# Nanobody variants against a bacterial DNA-deoxyinosine glycosylase

The starting design is a 117-residue nanobody modelled against a helix and a neighbouring strand near the C-terminus of its target, a bacterial DNA-deoxyinosine glycosylase.

Target: MSRTGPCRGRRSTGSGSPRKDRPGHAAGKSEGFPWVATADAQVLVLGSMPGQASLVATEYYAHPRNVFWEIMGALFGVGREIDYVERLRRLSEAGIALWDVAHRCHRPGSLDAAIDRTSVEPNDFAALFRAAPQLHTVCFNGGTARDLYRRLVLPTDPAEGRVLAYHLLPSTSPAHAALDFSTKLIRWRVVQAALEGAPGDP

Starting binder: QLQLVESGGGLVQAGGSLRLSCTASGSYLLMGWFRQGPGKEREFVASIGWSGRFIYYVDSVKGRFTISRDNAKNTLYLQMNSLKSEDTAVYYCAAVTSEDFETLVHWGKGTRVTVSS

Modelled complex:
């Protein structure tokens, strides 16, 4: 893992990442992951903060009942049967970047509802958008990610005037039981549409 | 407001074919087909991306159904071949749009397909 992070088209913390010798611990706050992206990334899939299973495993969407990887399997052939590092490589090759809004936050449980929203220190999105100048679309994994980004990140103009498309997708978290898998899947196909240049894109 | 108009349903003998159409009256990010059999939950059938590059089918229809689209007519098609009695369902066209940081699924009224043995 590069502590220097993102500038080679792989990943960066952008804000001078703290030590990572223990996942997610910093004086009562949890810390998120560095981004995963290449310089050619086109679509950012953005969560709020890694869940506790993910922090422990040091892997995006590690909880066995989080359907993110089942969805990636259905959309891109990149499912749980493939080793995690190879899953990341294949998603990056497809033009997908992964990150979360929160660099740090206080969260006494593992659910998005437990996030103390006033404690959120956002990641450095300006650094990401400079490292991946082809990014044109942000897909939020759940409403908490969308809400945090709109409040904490969007007003800073992190893309420096670049016009981006923004889509809210249903959360892949097991806590989001309101939609069945098929309904989540059709909404998540928006990621594929964005990679193809959705109607109205030049 | 996005409107979806399906057509092409009907009664057909097992082993036969039907072609469903769905015309959209506005912009969308993607479209797909769902179906709801008697006493069952609505299930995904097939979807296709704008360019036609990303095409997905539920396993039970692979090799028998073909989804396609005509961007000039803003129309989605489902060619259904080798129909079986378990394909009997109301077939719904769906489209996904995005507005104001939200995504919405829009549904057609559905078209009935009945496969007689």

All structures and outcomes here come from computation, not from experiment. Numbering runs sequentially along each chain rather than following an antibody scheme.

The binder's Leu29, Leu30, Phe34, Phe44 and Val96 cover the target helix around Ile186 and Val190. Its CDR2 loop gathers around target Glu196, while CDR3 reaches the target's Arg146 and the strand bearing His167 and Leu168.

1. The first design combines L29P, G52I and Y56L. Binder Leu29 rests against target His167 and Val190, Gly52 grazes Glu196, and Tyr56 leans on Arg189. With these substitutions, the modelled complex seems far more loosely bound, and no reliable pose emerges. Proline may distort CDR1, but its effect cannot be separated from the others.

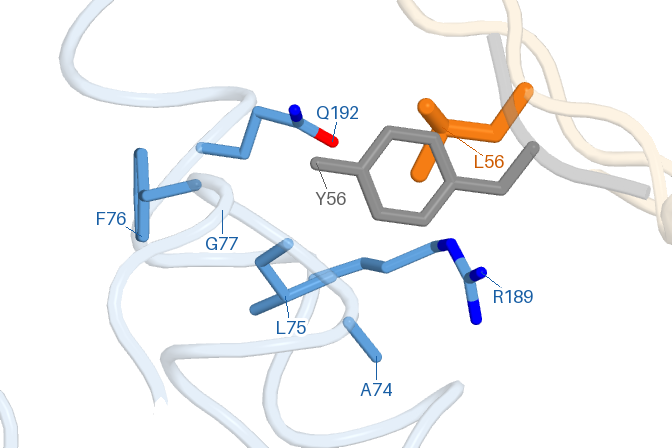
Y56L near target Leu75, Arg189 and Gln192, with the old side chain gray, the new one orange and target residues blue. Here and below, any dashes link polar atoms that lie close in one sampled model; a bond that most other predictions lack is treated as absent in the text.

2. F54L and V96T alter binder Phe54, which contacts target Gln192 and Glu196, and Val96, which meets Val190. Relative to the running best, still the start, the pair makes the predicted interaction weaker. The binder's placement is uncertain, so a loss of nonpolar packing is only a plausible explanation.

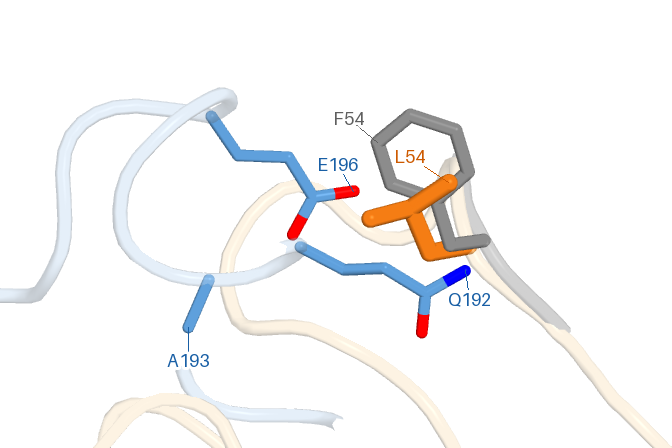
F54L, overlaid on the earlier design's pose, beside target Gln192, Ala193 and Glu196.

3. G49K puts a long, charged side chain on binder Gly49, which only brushes target Glu196. Applied to this binder, it is predicted to be highly detrimental to binding. No dependable pose results; lysine may be too long for the space, despite the acid nearby.

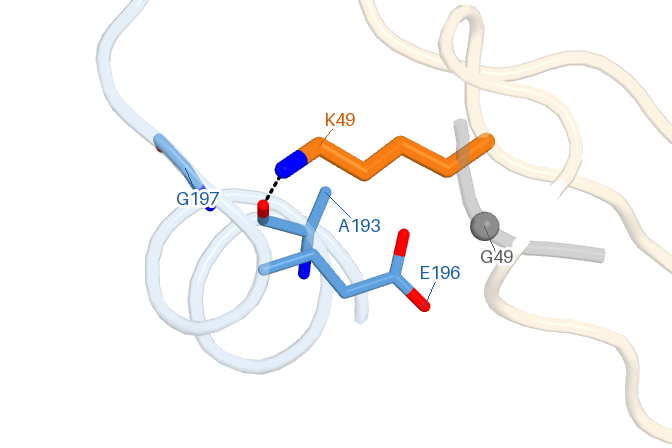
G49K beside target Ala193, Glu196 and Gly197.

4. S47R replaces binder Ser47, which hydrogen-bonds to target Arg189. After this substitution, the binder is expected to show a large loss in affinity. The new contacts are unresolved, but a bulky cation beside Arg189 probably brings both crowding and repulsion.

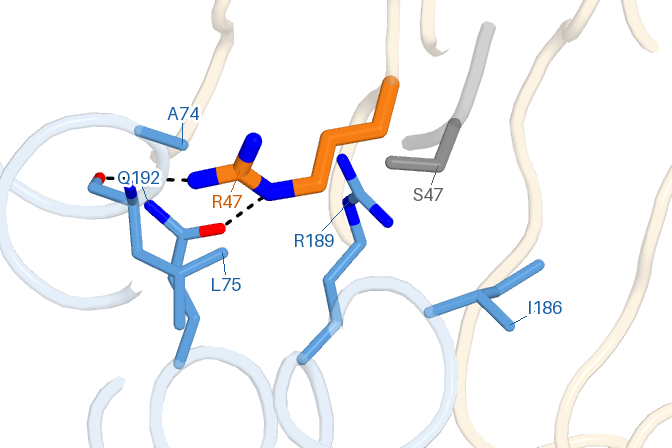
S47R near target Ile186, Arg189 and Gln192.

5. R53Y changes binder Arg53, whose backbone hydrogen-bonds to target Glu196. The computed verdict is roughly neutral, and the start remains the running best. Tyr53 keeps that bond, and binder Trp50 picks up target Ala198. A main-chain contact presumably depends little on the side chain.

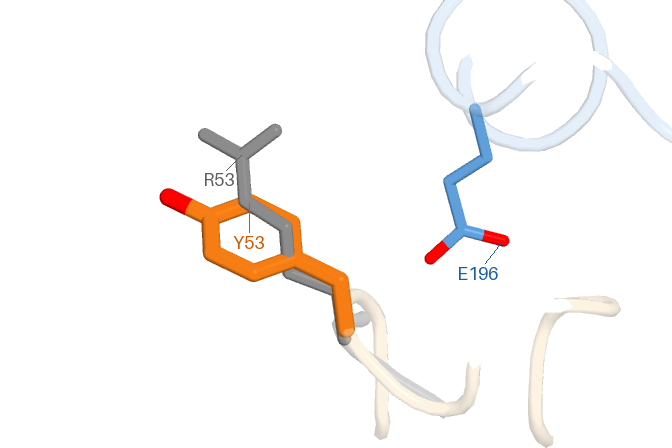
R53Y beside target Glu196.

6. S51R, F101G and T103V come together. Binder Ser51 hydrogen-bonds to target Glu196, Phe101 lies among Phe140, Arg146, Arg150, Leu154 and Tyr166, and Thr103 touches His167 and bonds to the Leu168 backbone. With all three, the modelled complex seems far more tightly bound, and this becomes the running best. Gly101 makes a backbone-to-backbone hydrogen bond with target Leu168, Val103 settles against Arg187 and Val190, and Arg51 engages Glu196 through backbone and side chain. Removing the ring may let CDR3 lie closer to the strand, though no substitution can be credited alone.

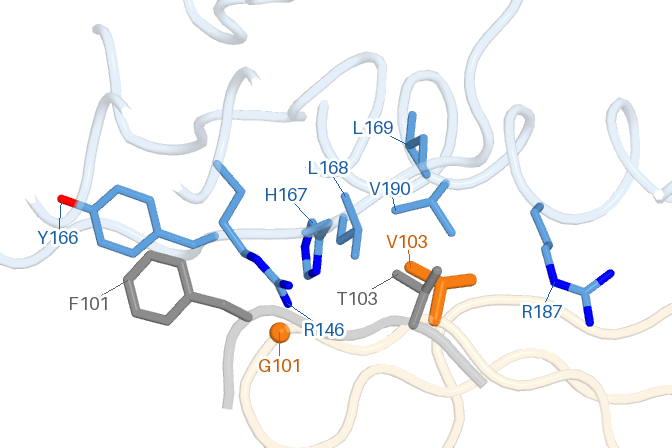
F101G and T103V among target Arg146, His167, Leu168, Arg187 and Val190.

7. L30F and G49R enlarge binder Leu30, seated on target Arg189, Val190 and Ala193, and Gly49, at the edge of Glu196. Relative to the running best, they make the predicted interaction far weaker, leaving no trustworthy pose. Arginine may overfill position 49, as lysine seemed to, and phenylalanine could add to the crowding.

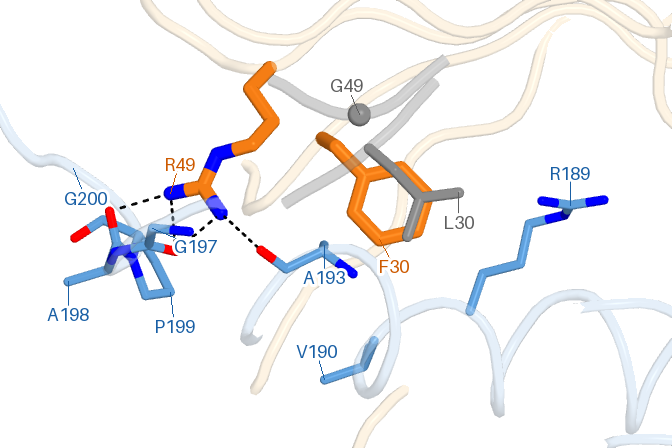
L30F and G49R near target Arg189, Val190, Ala193 and Gly197.

8. G52Y and E102W replace binder Gly52, in glancing contact with target Glu196, and Glu102, salt-bridged to Arg146. The pair is predicted to be strongly detrimental to binding. The binder cannot be placed reliably; tryptophan cannot form the salt bridge, and either ring may be hard to accommodate.

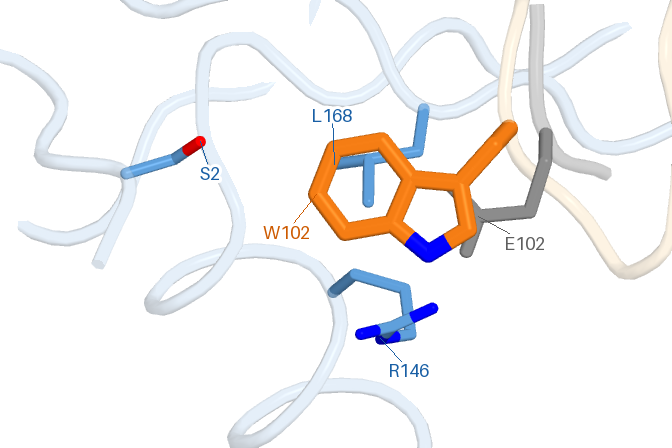
E102W near target Arg146 and Leu168.

9. W50Y and F54R change two binder aromatics whose backbones bond to target Glu196. Trp50 also lies against Pro199, and Phe54 against Gln192, Leu195 and Glu196. After these substitutions, the binder is expected to lose affinity relative to the running best. Both backbone bonds survive, but the Pro199 and Gln192 contacts go. New hydrogen bonds from binder Arg51 and Gly52 apparently do not make up for the lost packing.

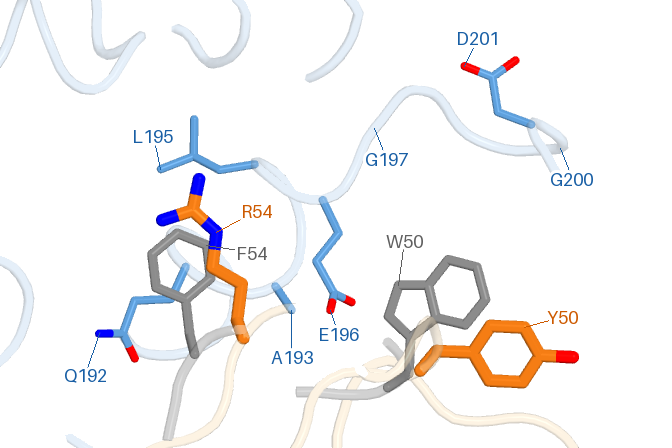
F54R and W50Y around target Gln192, Leu195 and Glu196.

10. Y56N and V105Q introduce amides. Binder Tyr56 lies along target Arg189 and hydrogen-bonds to Gln192 and the Leu75 backbone, while Val105 touches Arg187. The computed verdict is a loss. Asn56 bonds to Arg189 and Gln192 but no longer to Leu75, Gln105 only skims the helix, and binder Val96 loses Ile186. Reduced packing is a likely cost.

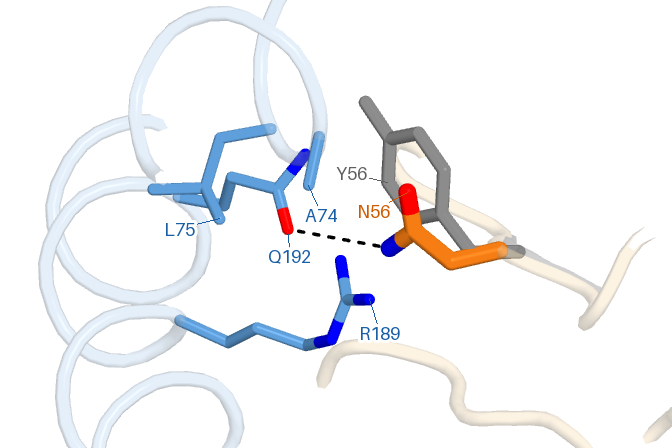
Y56N near target Leu75, Arg189 and Gln192.

11. V103L lengthens binder Val103, which sits against target Arg187 and Val190. With leucine there, the modelled complex seems more loosely bound. Leu103 keeps both partners and adds His167, so the contacts do not explain the loss; valine's compact shape may simply fit better.

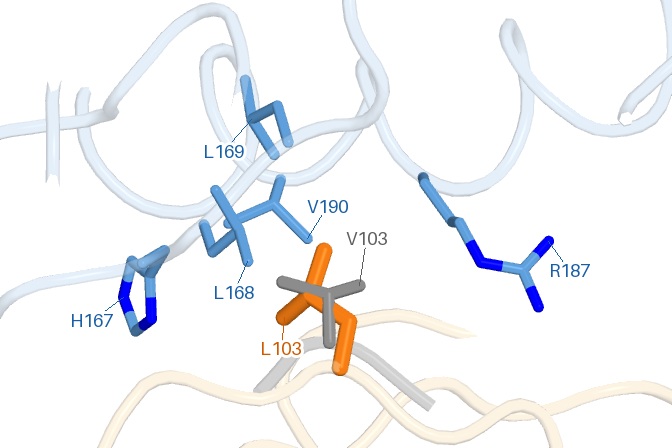
V103L among target His167, Arg187 and Val190.

12. S98T adds a methyl group to binder Ser98, which touches and hydrogen-bonds to target His167. Relative to the running best, it makes the predicted interaction weaker. Thr98 stays in contact but loses the hydrogen bond, perhaps because branching turns its hydroxyl away.

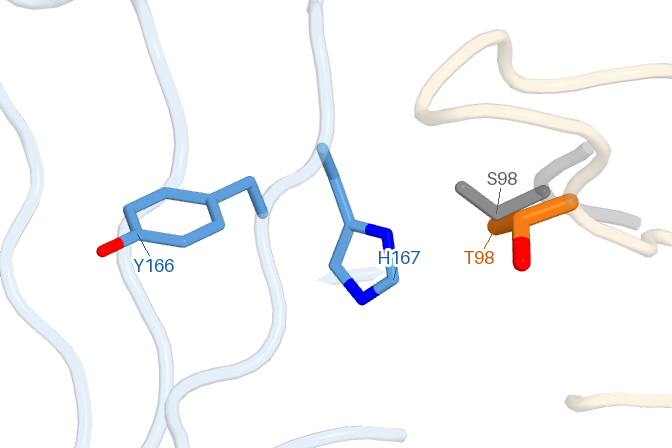
S98T beside target Tyr166 and His167.

13. Y28W and Y56D change binder Tyr28, which has no consistent partner, and Tyr56, which contacts target Leu75, Arg189 and Gln192. Applied to design 6, the pair is predicted to benefit binding and is carried forward. Asp56 forms a salt bridge with Arg189 and a hydrogen bond with Gln192, whereas Trp28 hardly reaches Pro199. Charge pairing, which neither leucine nor asparagine could offer, is the likelier cause, although it is not tested alone.

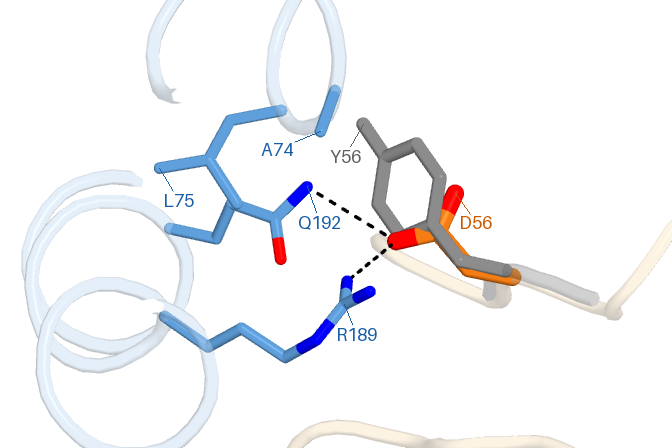
Y56D near target Leu75, Arg189 and Gln192.

14. G49T changes binder Gly49, still only just in contact with target Glu196. After this substitution, the binder is expected to gain affinity, and it becomes the running best. Thr49 nestles against Gln192, Ala193 and Glu196 and hydrogen-bonds to the last, while binder Phe54 lets go of Glu196. A short polar side chain seems to fill a space too small for lysine or arginine.

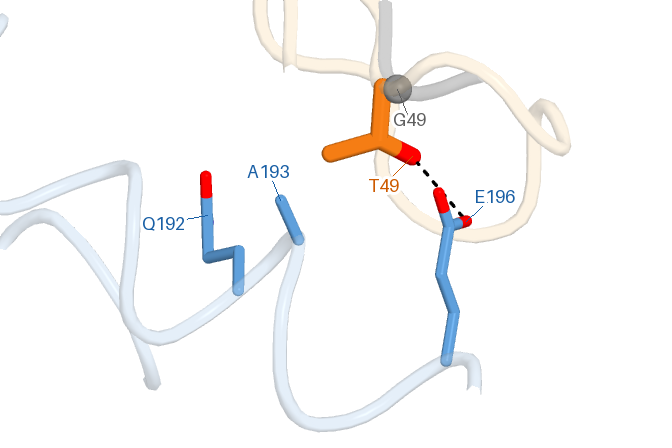
G49T beside target Gln192, Ala193 and Glu196.

15. V103Q puts an amide where binder Val103 meets target Arg187 and Val190. The computed verdict is a loss. Gln103 retains these neighbours and adds Leu169 and a bond to the Leu168 backbone, but nearby packing shifts: binder Val96 leaves Ile186, and Val105 trades Arg187 for Ile186. As with leucine, the extra length may unsettle the fit.

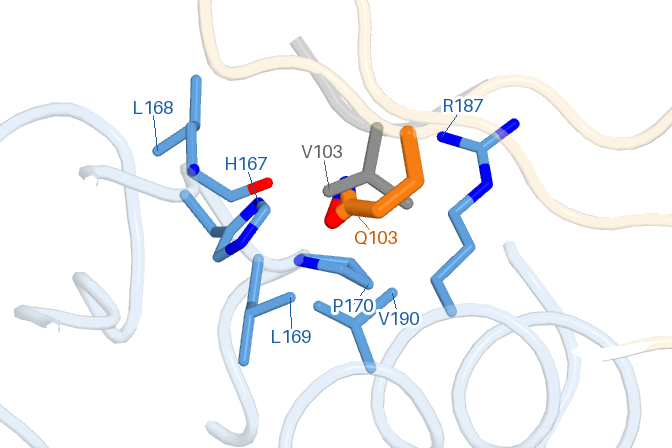
V103Q among target Leu168, Leu169, Arg187 and Val190.

16. G52K, R53K and E102Y alter binder Gly52, which grazes target Glu196, Arg53, bonded to Leu195 and Glu196, and Glu102, paired with Arg146. With these substitutions, the modelled complex seems about as tightly bound, and the running best stands. Both lysine backbones bond to Glu196, while Tyr102 hydrogen-bonds to Arg146 and rests against it and Leu168. These contacts may offset the missing salt bridge.

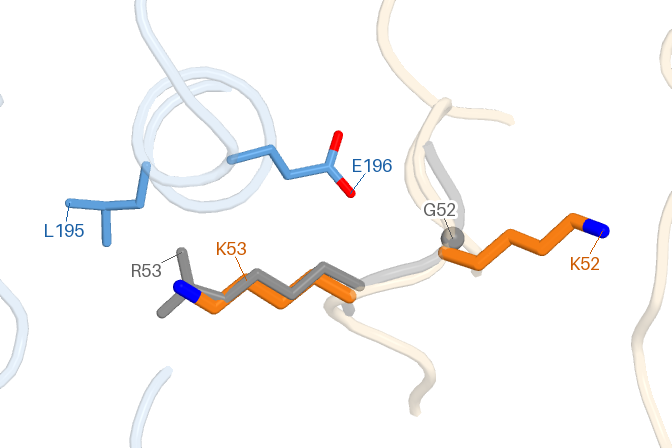
R53K and G52K beside target Leu195 and Glu196.

The best overall is design 14, carrying Y28W, G49T, S51R, Y56D, F101G and T103V. Its interface is confidently modelled, and its predicted binding ranks far above that of the start.

Final binder: QLQLVESGGGLVQAGGSLRLSCTASGSWLLMGWFRQGPGKEREFVASITWRGRFIDYVDSVKGRFTISRDNAKNTLYLQMNSLKSEDTAVYYCAAVTSEDGEVLVHWGKGTRVTVSS

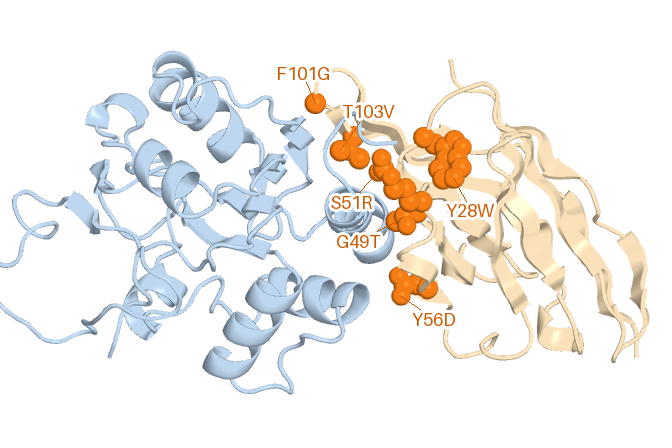
The final complex, with the target pale blue, the binder pale orange and side chains that differ from the start as orange spheres.

The predictions favor a binder that covers the target helix at Ile186, Arg187 and Val190 with nonpolar side chains: Leu29, Leu30, Phe34 and valines at 96, 103 and 105. At 103, valine is preferred to the longer leucine or glutamine. Along the strand, they favor binder Ser98 over threonine for bonding to target His167 and, as part of a combined change, Gly101 against the Leu168 backbone.

Target Arg189 appears best met by aspartate at binder position 56, while Arg146 seems to accept glutamate or tyrosine at 102. Target Glu196 is held largely by the CDR2 backbone, with some side-chain freedom at 53, helped by a small polar Thr49 and flanked by aromatics at 50 and 54. The predictions argue against long cations at 47 or 49 and, less certainly because they appear only in combinations, against proline at 29, phenylalanine at 30, isoleucine or tyrosine at 52, and tryptophan at 102.